# Substitutions in a nanobody directed at XerC

The target was the core-binding (CB) domain of the tyrosine recombinase XerC from Staphylococcus aureus.

Target sequence: MNHIQEAFLNTLKVERNFSEHTLKSYQDDLIQFNQFLEQEHLQLNTFEYRDARNYLSYLYSNHLKRTSVSRKISTLRTFYEYWM

Starting nanobody (VHH), numbered sequentially along the chain: EVQLLESGGGEVQPGGSLRLSCAASGFTFSRYAMSWYRQAPGKQREWVSVINKRGPTQYAESVKGRFTISRDNAKNTLYLQMSSLRAEDTAVYYCAKIVNRDFRHHYYWGQGTLVTVKP

All structures and effects on binding here were computed predictions, not measurements.

## The CDR loops against target Y49, Y82 and M84

The first design changed F to E at position 103 and R to F at position 104, both in CDR3. Binder F103 had packed against target F47, E48, A52, L76, R77 and Y80 and shared a backbone hydrogen bond with target Y49, on which binder R104 also rested. When introduced into the binder, the pair was predicted to impair binding, so the starting sequence remained the working design. The variant could not be placed reliably on the target. A carboxylate was probably a poor match for the largely nonpolar surroundings of the phenyl ring, although either substitution could have contributed.

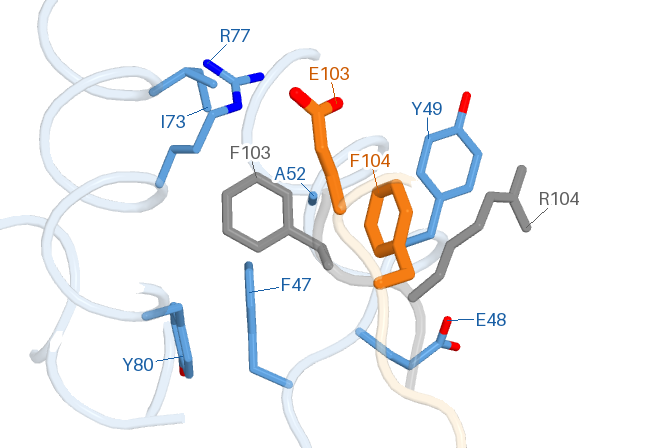
F to E at position 103 and R to F at position 104, laid onto the earlier pose, with old side chains in gray, new ones in orange and target residues, including F47, Y49 and Y80, in blue. Only one of the repeated predictions is pictured each time, with dashes for its possible hydrogen bonds; some don't hold up in repeat predictions, and the text doesn't count them.

The next design combined R to H at position 54 in CDR2 with D to G at position 102 and R to E at position 104 in CDR3. Binder R54 had formed a salt bridge with target E15 and touched target Y82, binder D102 had paired with target R77, and binder R104 had lain against target Y49. With these substitutions engineered in, the target was expected to find the nanobody a looser partner, and they were dropped. No dependable pose emerged. Removing charge pairs while reversing another charge may have spoiled the electrostatic match.

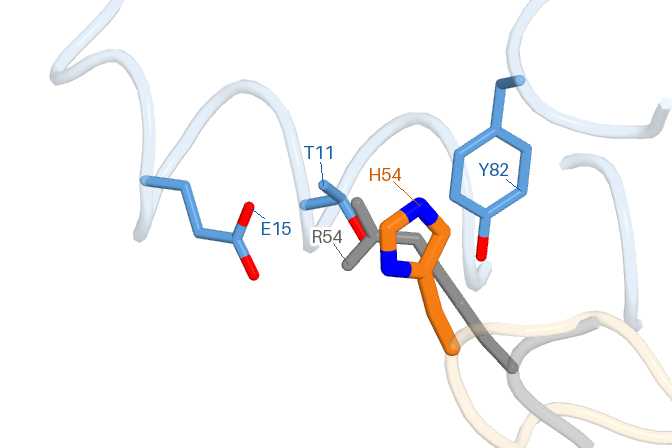
R to H at position 54, with target T11, E15 and Y82.

Another design changed A to L at position 33 in CDR1, along with N to W at position 100 and F to K at position 103 in CDR3. Binder A33 and N100 had both touched target M84, while binder F103 had sat among target F47, L76 and Y80. This variant was predicted to bind less tightly than the working design. Its position on the target was uncertain, but crowding around target M84 and a charge in place of the phenyl ring were both plausible costs.

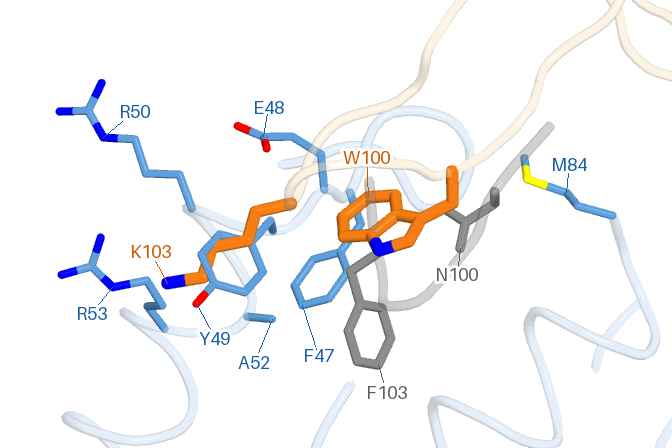
F to K at position 103 and N to W at position 100, laid onto the earlier pose near target F47, Y49, A52 and M84.

R to Y at position 54 was tested alone, replacing the arginine that had reached target E15 and Y82. Modelling suggested that this left affinity about where it was, and the working design kept its arginine. The tyrosine lost the salt bridge but still packed against target Y82, implying that the charge pair was dispensable or that the ring made up for it.

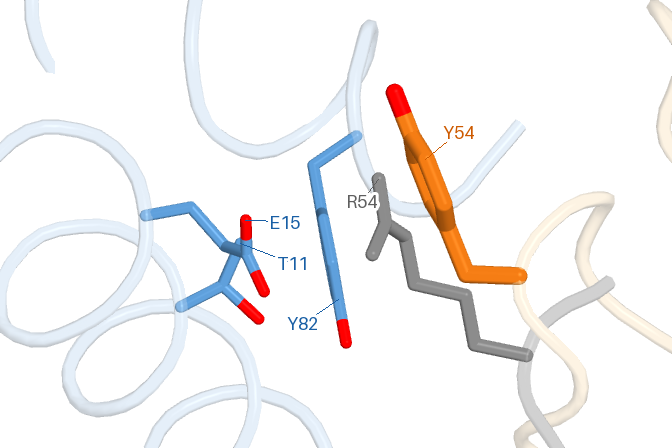
R to Y at position 54, with target T11, E15 and Y82.

A to H at position 33 was then paired with N to H at position 52 in CDR2. Binder A33 had touched target M84, and binder N52 had hydrogen bonded to the backbone of target Y82 and W83 while resting on W83. In the computed complex, the change was roughly affinity-neutral, and it was not kept. Binder H33 still touched target M84 and gained hydrogen bonds to the backbone of target E81, Y82 and M84, whereas binder H52 only packed against target Y82. Gains at one position may have offset losses at the other.

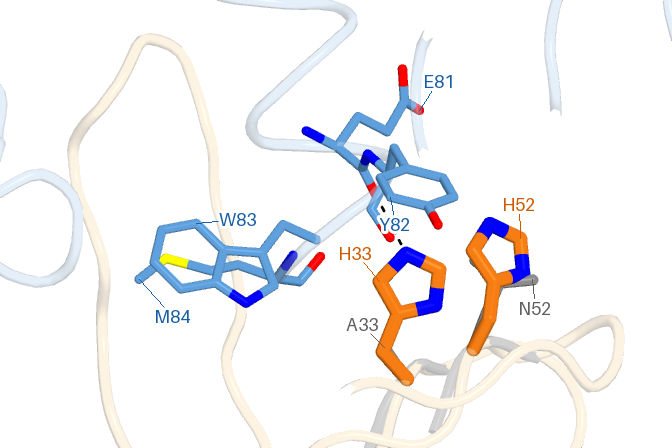
A to H at position 33 and N to H at position 52, with the old binder laid onto the new pose beside target E81, Y82, W83 and M84.

A single substitution, F to W at position 103, enlarged the ring that had lain against target F47, A52, L76 and Y80. Introducing it was predicted to impair binding. No convincing arrangement of the complex was found. Because tryptophan is also aromatic and largely nonpolar, the result suggested that this site was sensitive to size and shape.

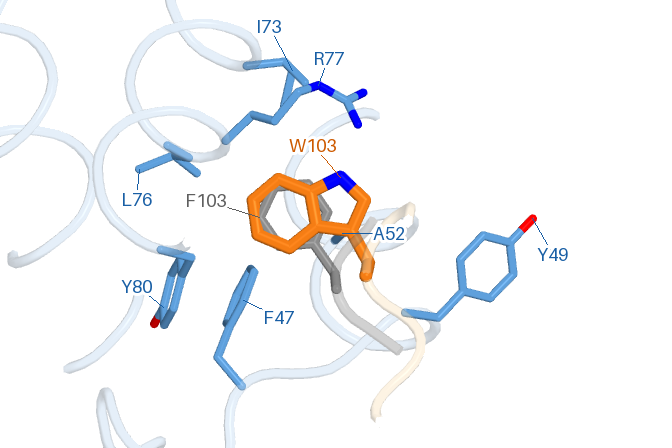
F to W at position 103, among target F47, Y49, A52, I73, L76, R77 and Y80.

The following design changed A to P at position 33 and R to L at position 104, where the old residues had contacted target M84 and Y49, respectively. The target was expected to find this nanobody a looser partner, so the working design was unchanged. The new contacts could not be established. Proline restricts the backbone and lacks an amide hydrogen, so it may have distorted CDR1, but losing the arginine could equally have mattered.

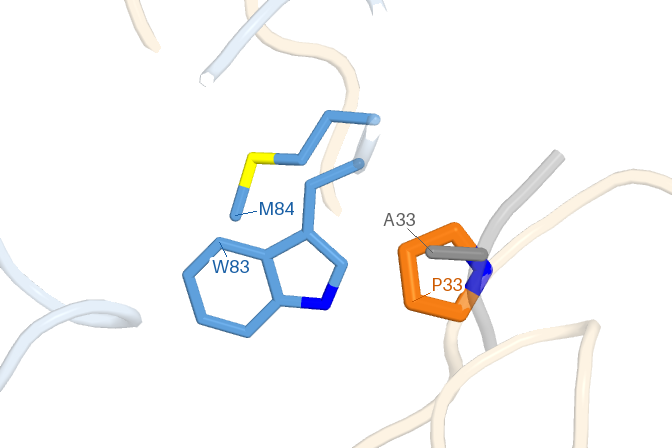
A to P at position 33, with target W83 and M84.

## CDR2 beside target I4 and Y82

R to H at position 54 appeared again, now with Q to M at position 58. Binder R54 had contacted target E15 and Y82, and binder Q58 had leaned on target I4. The variant was predicted to bind more tightly than the working design, and it took over that role. Binder H54 stayed against target Y82 without the salt bridge, while binder M58 reached both target I4 and W83. A flexible, nonpolar methionine plausibly suited those hydrophobic side chains better than an amide did, although neither substitution was tested alone.

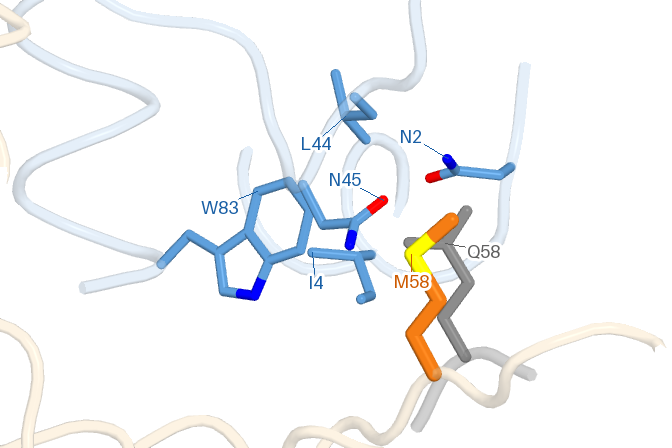
Q to M at position 58, with target N2, I4, L44, N45 and W83.

On this background, H to F at position 54 exchanged the ring lying against target Y82. The calculation suggested that affinity stayed about where it was, and histidine was retained. Phenylalanine made the same contact. Together with the earlier tyrosine result, this pointed to a tolerant position where several large side chains could cover target Y82.

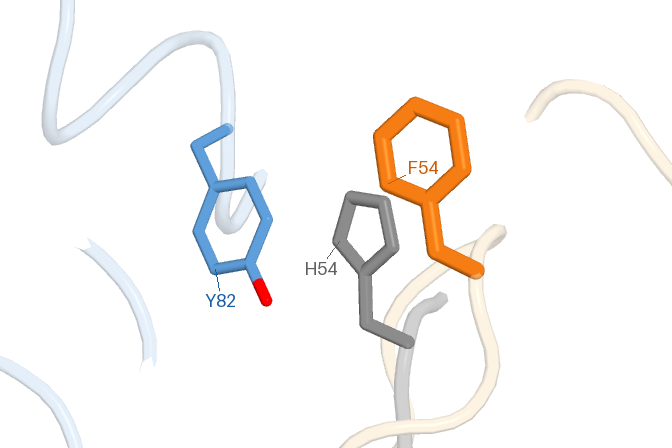
H to F at position 54, with target Y82.

## CDR3 between target R77 and the loop at F47

The next design changed V to S at position 99, N to V at position 100 and D to G at position 102. Binder V99 had made no consistent contact, whereas binder N100 had touched target M84 and binder D102 had paired with target R77. For the modelled complex, this was an affinity-reducing change, and it was discarded. The binding geometry was unresolved. Loss of the salt bridge or an altered loop shape could have been responsible.

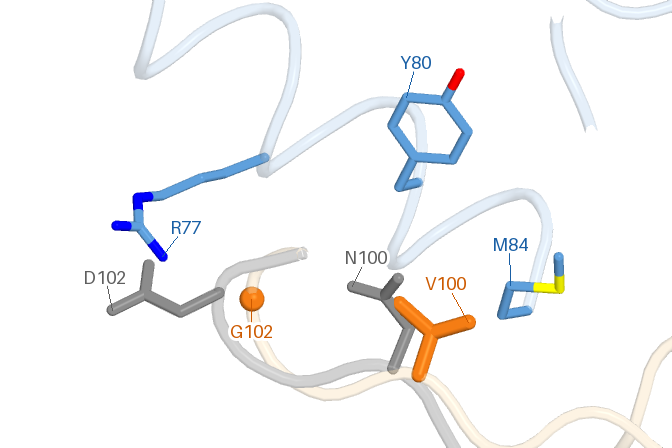
N to V at position 100 and D to G at position 102, with target R77, Y80 and M84.

H to R at position 105 replaced a CDR3 residue that had hydrogen bonded to the backbone of target F47 and rested on target M84. When introduced alone, it was predicted to improve binding, and it joined the working design. Binder R105 preserved those contacts and added a hydrogen bond to the backbone of target N45. Elsewhere, binder K53 gained a hydrogen bond to the backbone of target E81. The long reach of arginine and the donors of its guanidinium group probably suited the carbonyls along this stretch of the target.

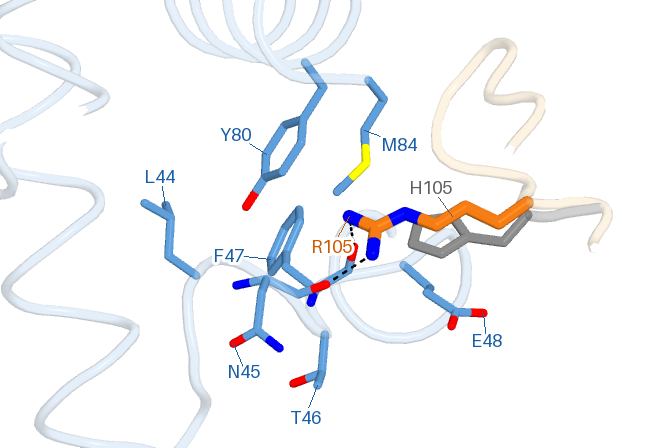
H to R at position 105, with target N45, F47, E48 and M84.

D to G at position 102 was then made by itself, removing the side chain that had formed the salt bridge with target R77. With glycine engineered in, the target was expected to find the binder a looser partner, so aspartate stayed. The glycine only grazed target R77. This isolated result suggested that the charge pair mattered, though extra backbone flexibility may also have carried a cost.

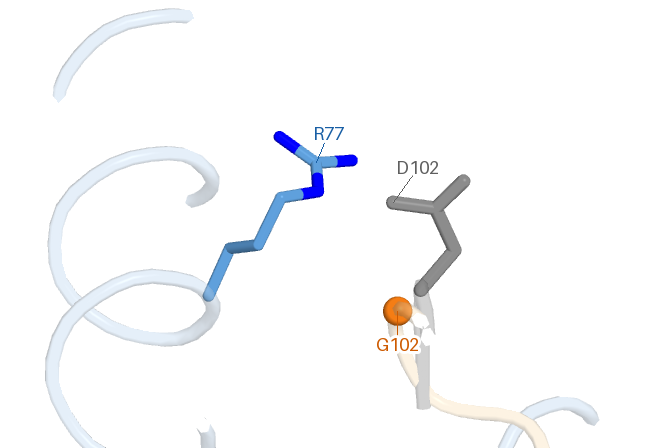
D to G at position 102, with target R77.

Another design combined M to W at position 58 with R to Y at position 105. In the working design, binder M58 had packed against target W83, and binder R105 had bonded to the backbone of target N45 and F47 while touching target M84. The variant was predicted to bind less tightly and was set aside. Binder W58 contacted target I4 instead of W83. Binder Y105 held on to target F47 and M84 and touched E48, but lacked the bond to N45. The contacts of binder K53 with target E81 and binder N100 with target M84 also disappeared, so the rigid rings may have shifted how the loops sat.

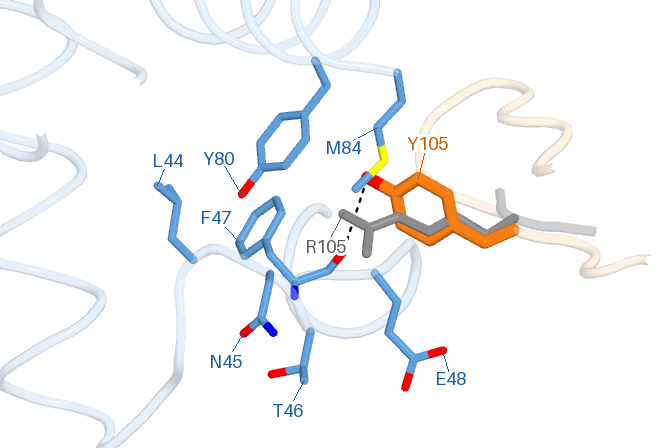
R to Y at position 105, with target N45, F47, E48 and M84.

N to V at position 100 was next paired with R to D at position 105. Both old residues had touched target M84, and the arginine had also bonded to the backbone of target N45 and F47. Modelling put affinity far lower than before, and no trustworthy pose was obtained. Aspartate is short and cannot normally donate side-chain hydrogen bonds, and its negative charge would have lain near target E48. That was a likely penalty, though the valine's share was unknown.

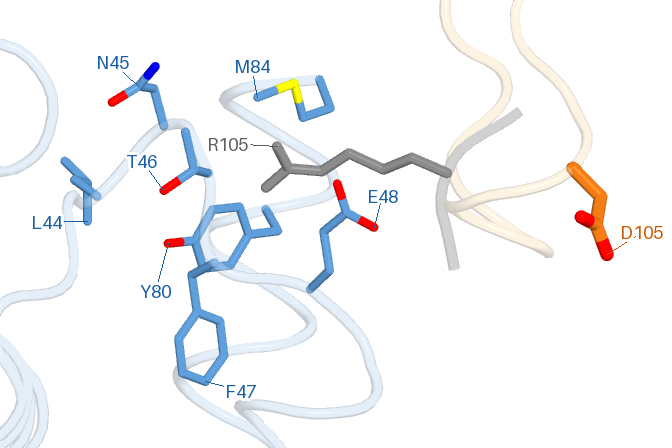
R to D at position 105, laid onto the earlier pose near target N45, F47, E48 and M84.

A further design changed N to D at position 100, F to Y at position 103 and R to I at position 104. Binder N100 had touched target M84, binder F103 had occupied the site around target F47, L76 and Y80, and binder R104 had packed against and hydrogen bonded to target Y49. The combination was computed to be strongly affinity-reducing and was not carried forward. The nanobody had no well-defined placement. A hydroxyl added to a closely surrounded ring might have fitted poorly, but the other substitutions could not be ruled out.

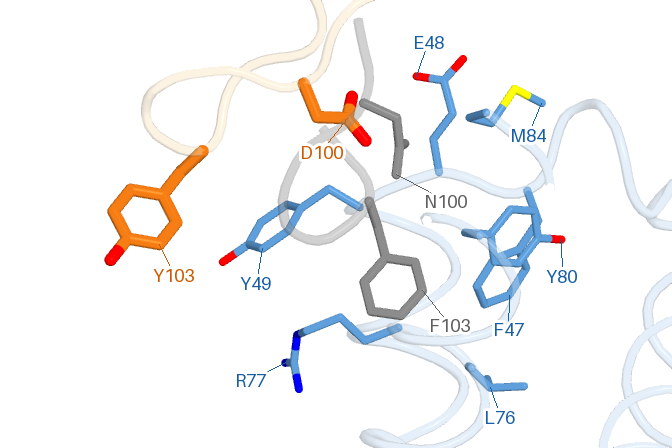
F to Y at position 103 and N to D at position 100, laid onto the earlier pose near target F47, Y49, L76, Y80 and M84.

## The loops facing target I4, N45 and W83

Within CDR2, one design combined N to M at position 52, P to Y at position 56 and M to Y at position 58. Binder N52 had bonded to the backbone of target Y82 and, like binder M58, had touched target W83. Binder P56 had rested on target I4. When introduced together, these substitutions were predicted to improve binding greatly, and all entered the working design.

Binder M52 packed against target N45, W83 and M84, binder Y56 against target I4, and binder Y58 against target N45 and W83. Binder K53 also settled against target Y82, W83 and M84. Meanwhile, binder W47 in the framework lost contact with target N45, and binder T57 lost a backbone hydrogen bond to target H3. Broader packing around target W83 probably outweighed these losses, although no single substitution could be credited.

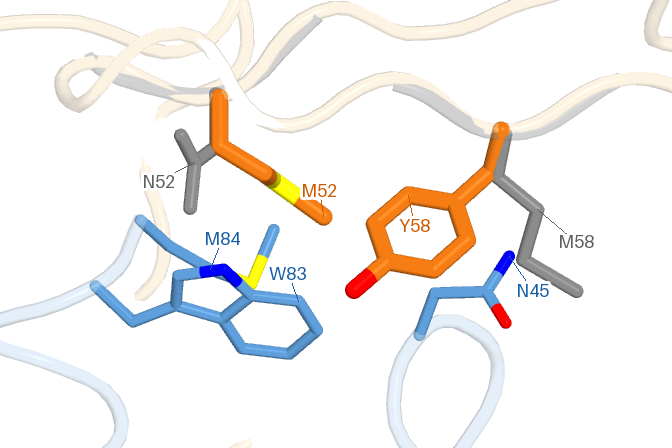
M to Y at position 58 and N to M at position 52, with the old binder laid onto the new pose beside target N45, W83 and M84.

Y to R at position 56 was then combined with D to L at position 102 and R to Y at position 105. Binder Y56 had covered target I4, binder D102 had paired with target R77, and binder R105 had engaged target N45, F47 and M84. The target was expected to find this variant a much looser partner, and the working design stood. No reliable complex was available to inspect, but the result agreed with the earlier designs that gave up the aspartate or the arginine.

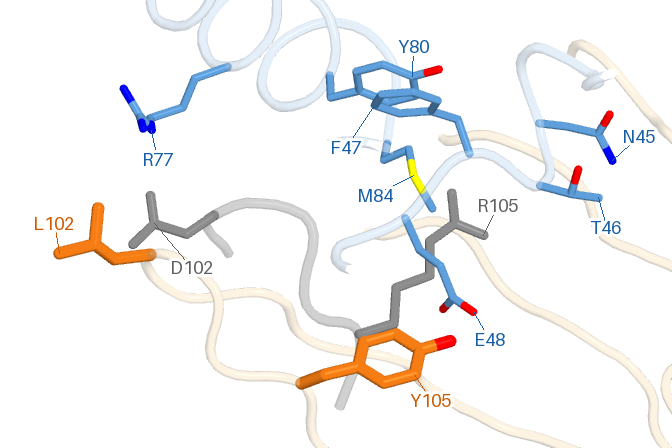
R to Y at position 105 and D to L at position 102, laid onto the earlier pose near target N45, F47, R77 and M84.

## The interface as a whole

The best design of the series differed from the start by carrying M52, H54, Y56, Y58 and R105. Its interface was modelled with confidence, and its predicted binding was far better than that of the starting nanobody.

Final sequence: EVQLLESGGGEVQPGGSLRLSCAASGFTFSRYAMSWYRQAPGKQREWVSVIMKHGYTYYAESVKGRFTISRDNAKNTLYLQMSSLRAEDTAVYYCAKIVNRDFRRHYYWGQGTLVTVKP

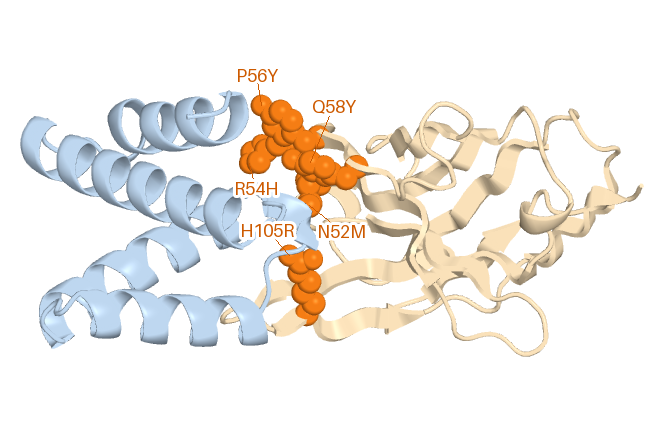
The whole final complex, with the target in pale blue, the binder in pale orange and the side chains that differ from the start as orange spheres.

In the binder's CDR3, the predictions favored phenylalanine at position 103 for the site around target F47, A52, L76 and Y80, aspartate at 102 to pair with target R77, and arginine at 105 to donate hydrogen bonds to the backbone of target N45 and F47. Single substitutions supported each preference. Keeping binder N100 and R104 also looked prudent, although they were only changed alongside other residues.

In CDR2, the predictions favored methionine at position 52 and tyrosines at 56 and 58 as a set, giving nonpolar and aromatic packing across target I4, N45, W83 and M84, with binder K53 alongside. Position 54 was more permissive, accepting several large side chains against target Y82 with no evident need for a salt bridge to target E15.

The predictions argued against a larger ring at binder position 103 and glycine at 102. On the less direct evidence of combined substitutions, they also disfavored a charge or hydroxyl at 103 and aspartate or tyrosine at 105.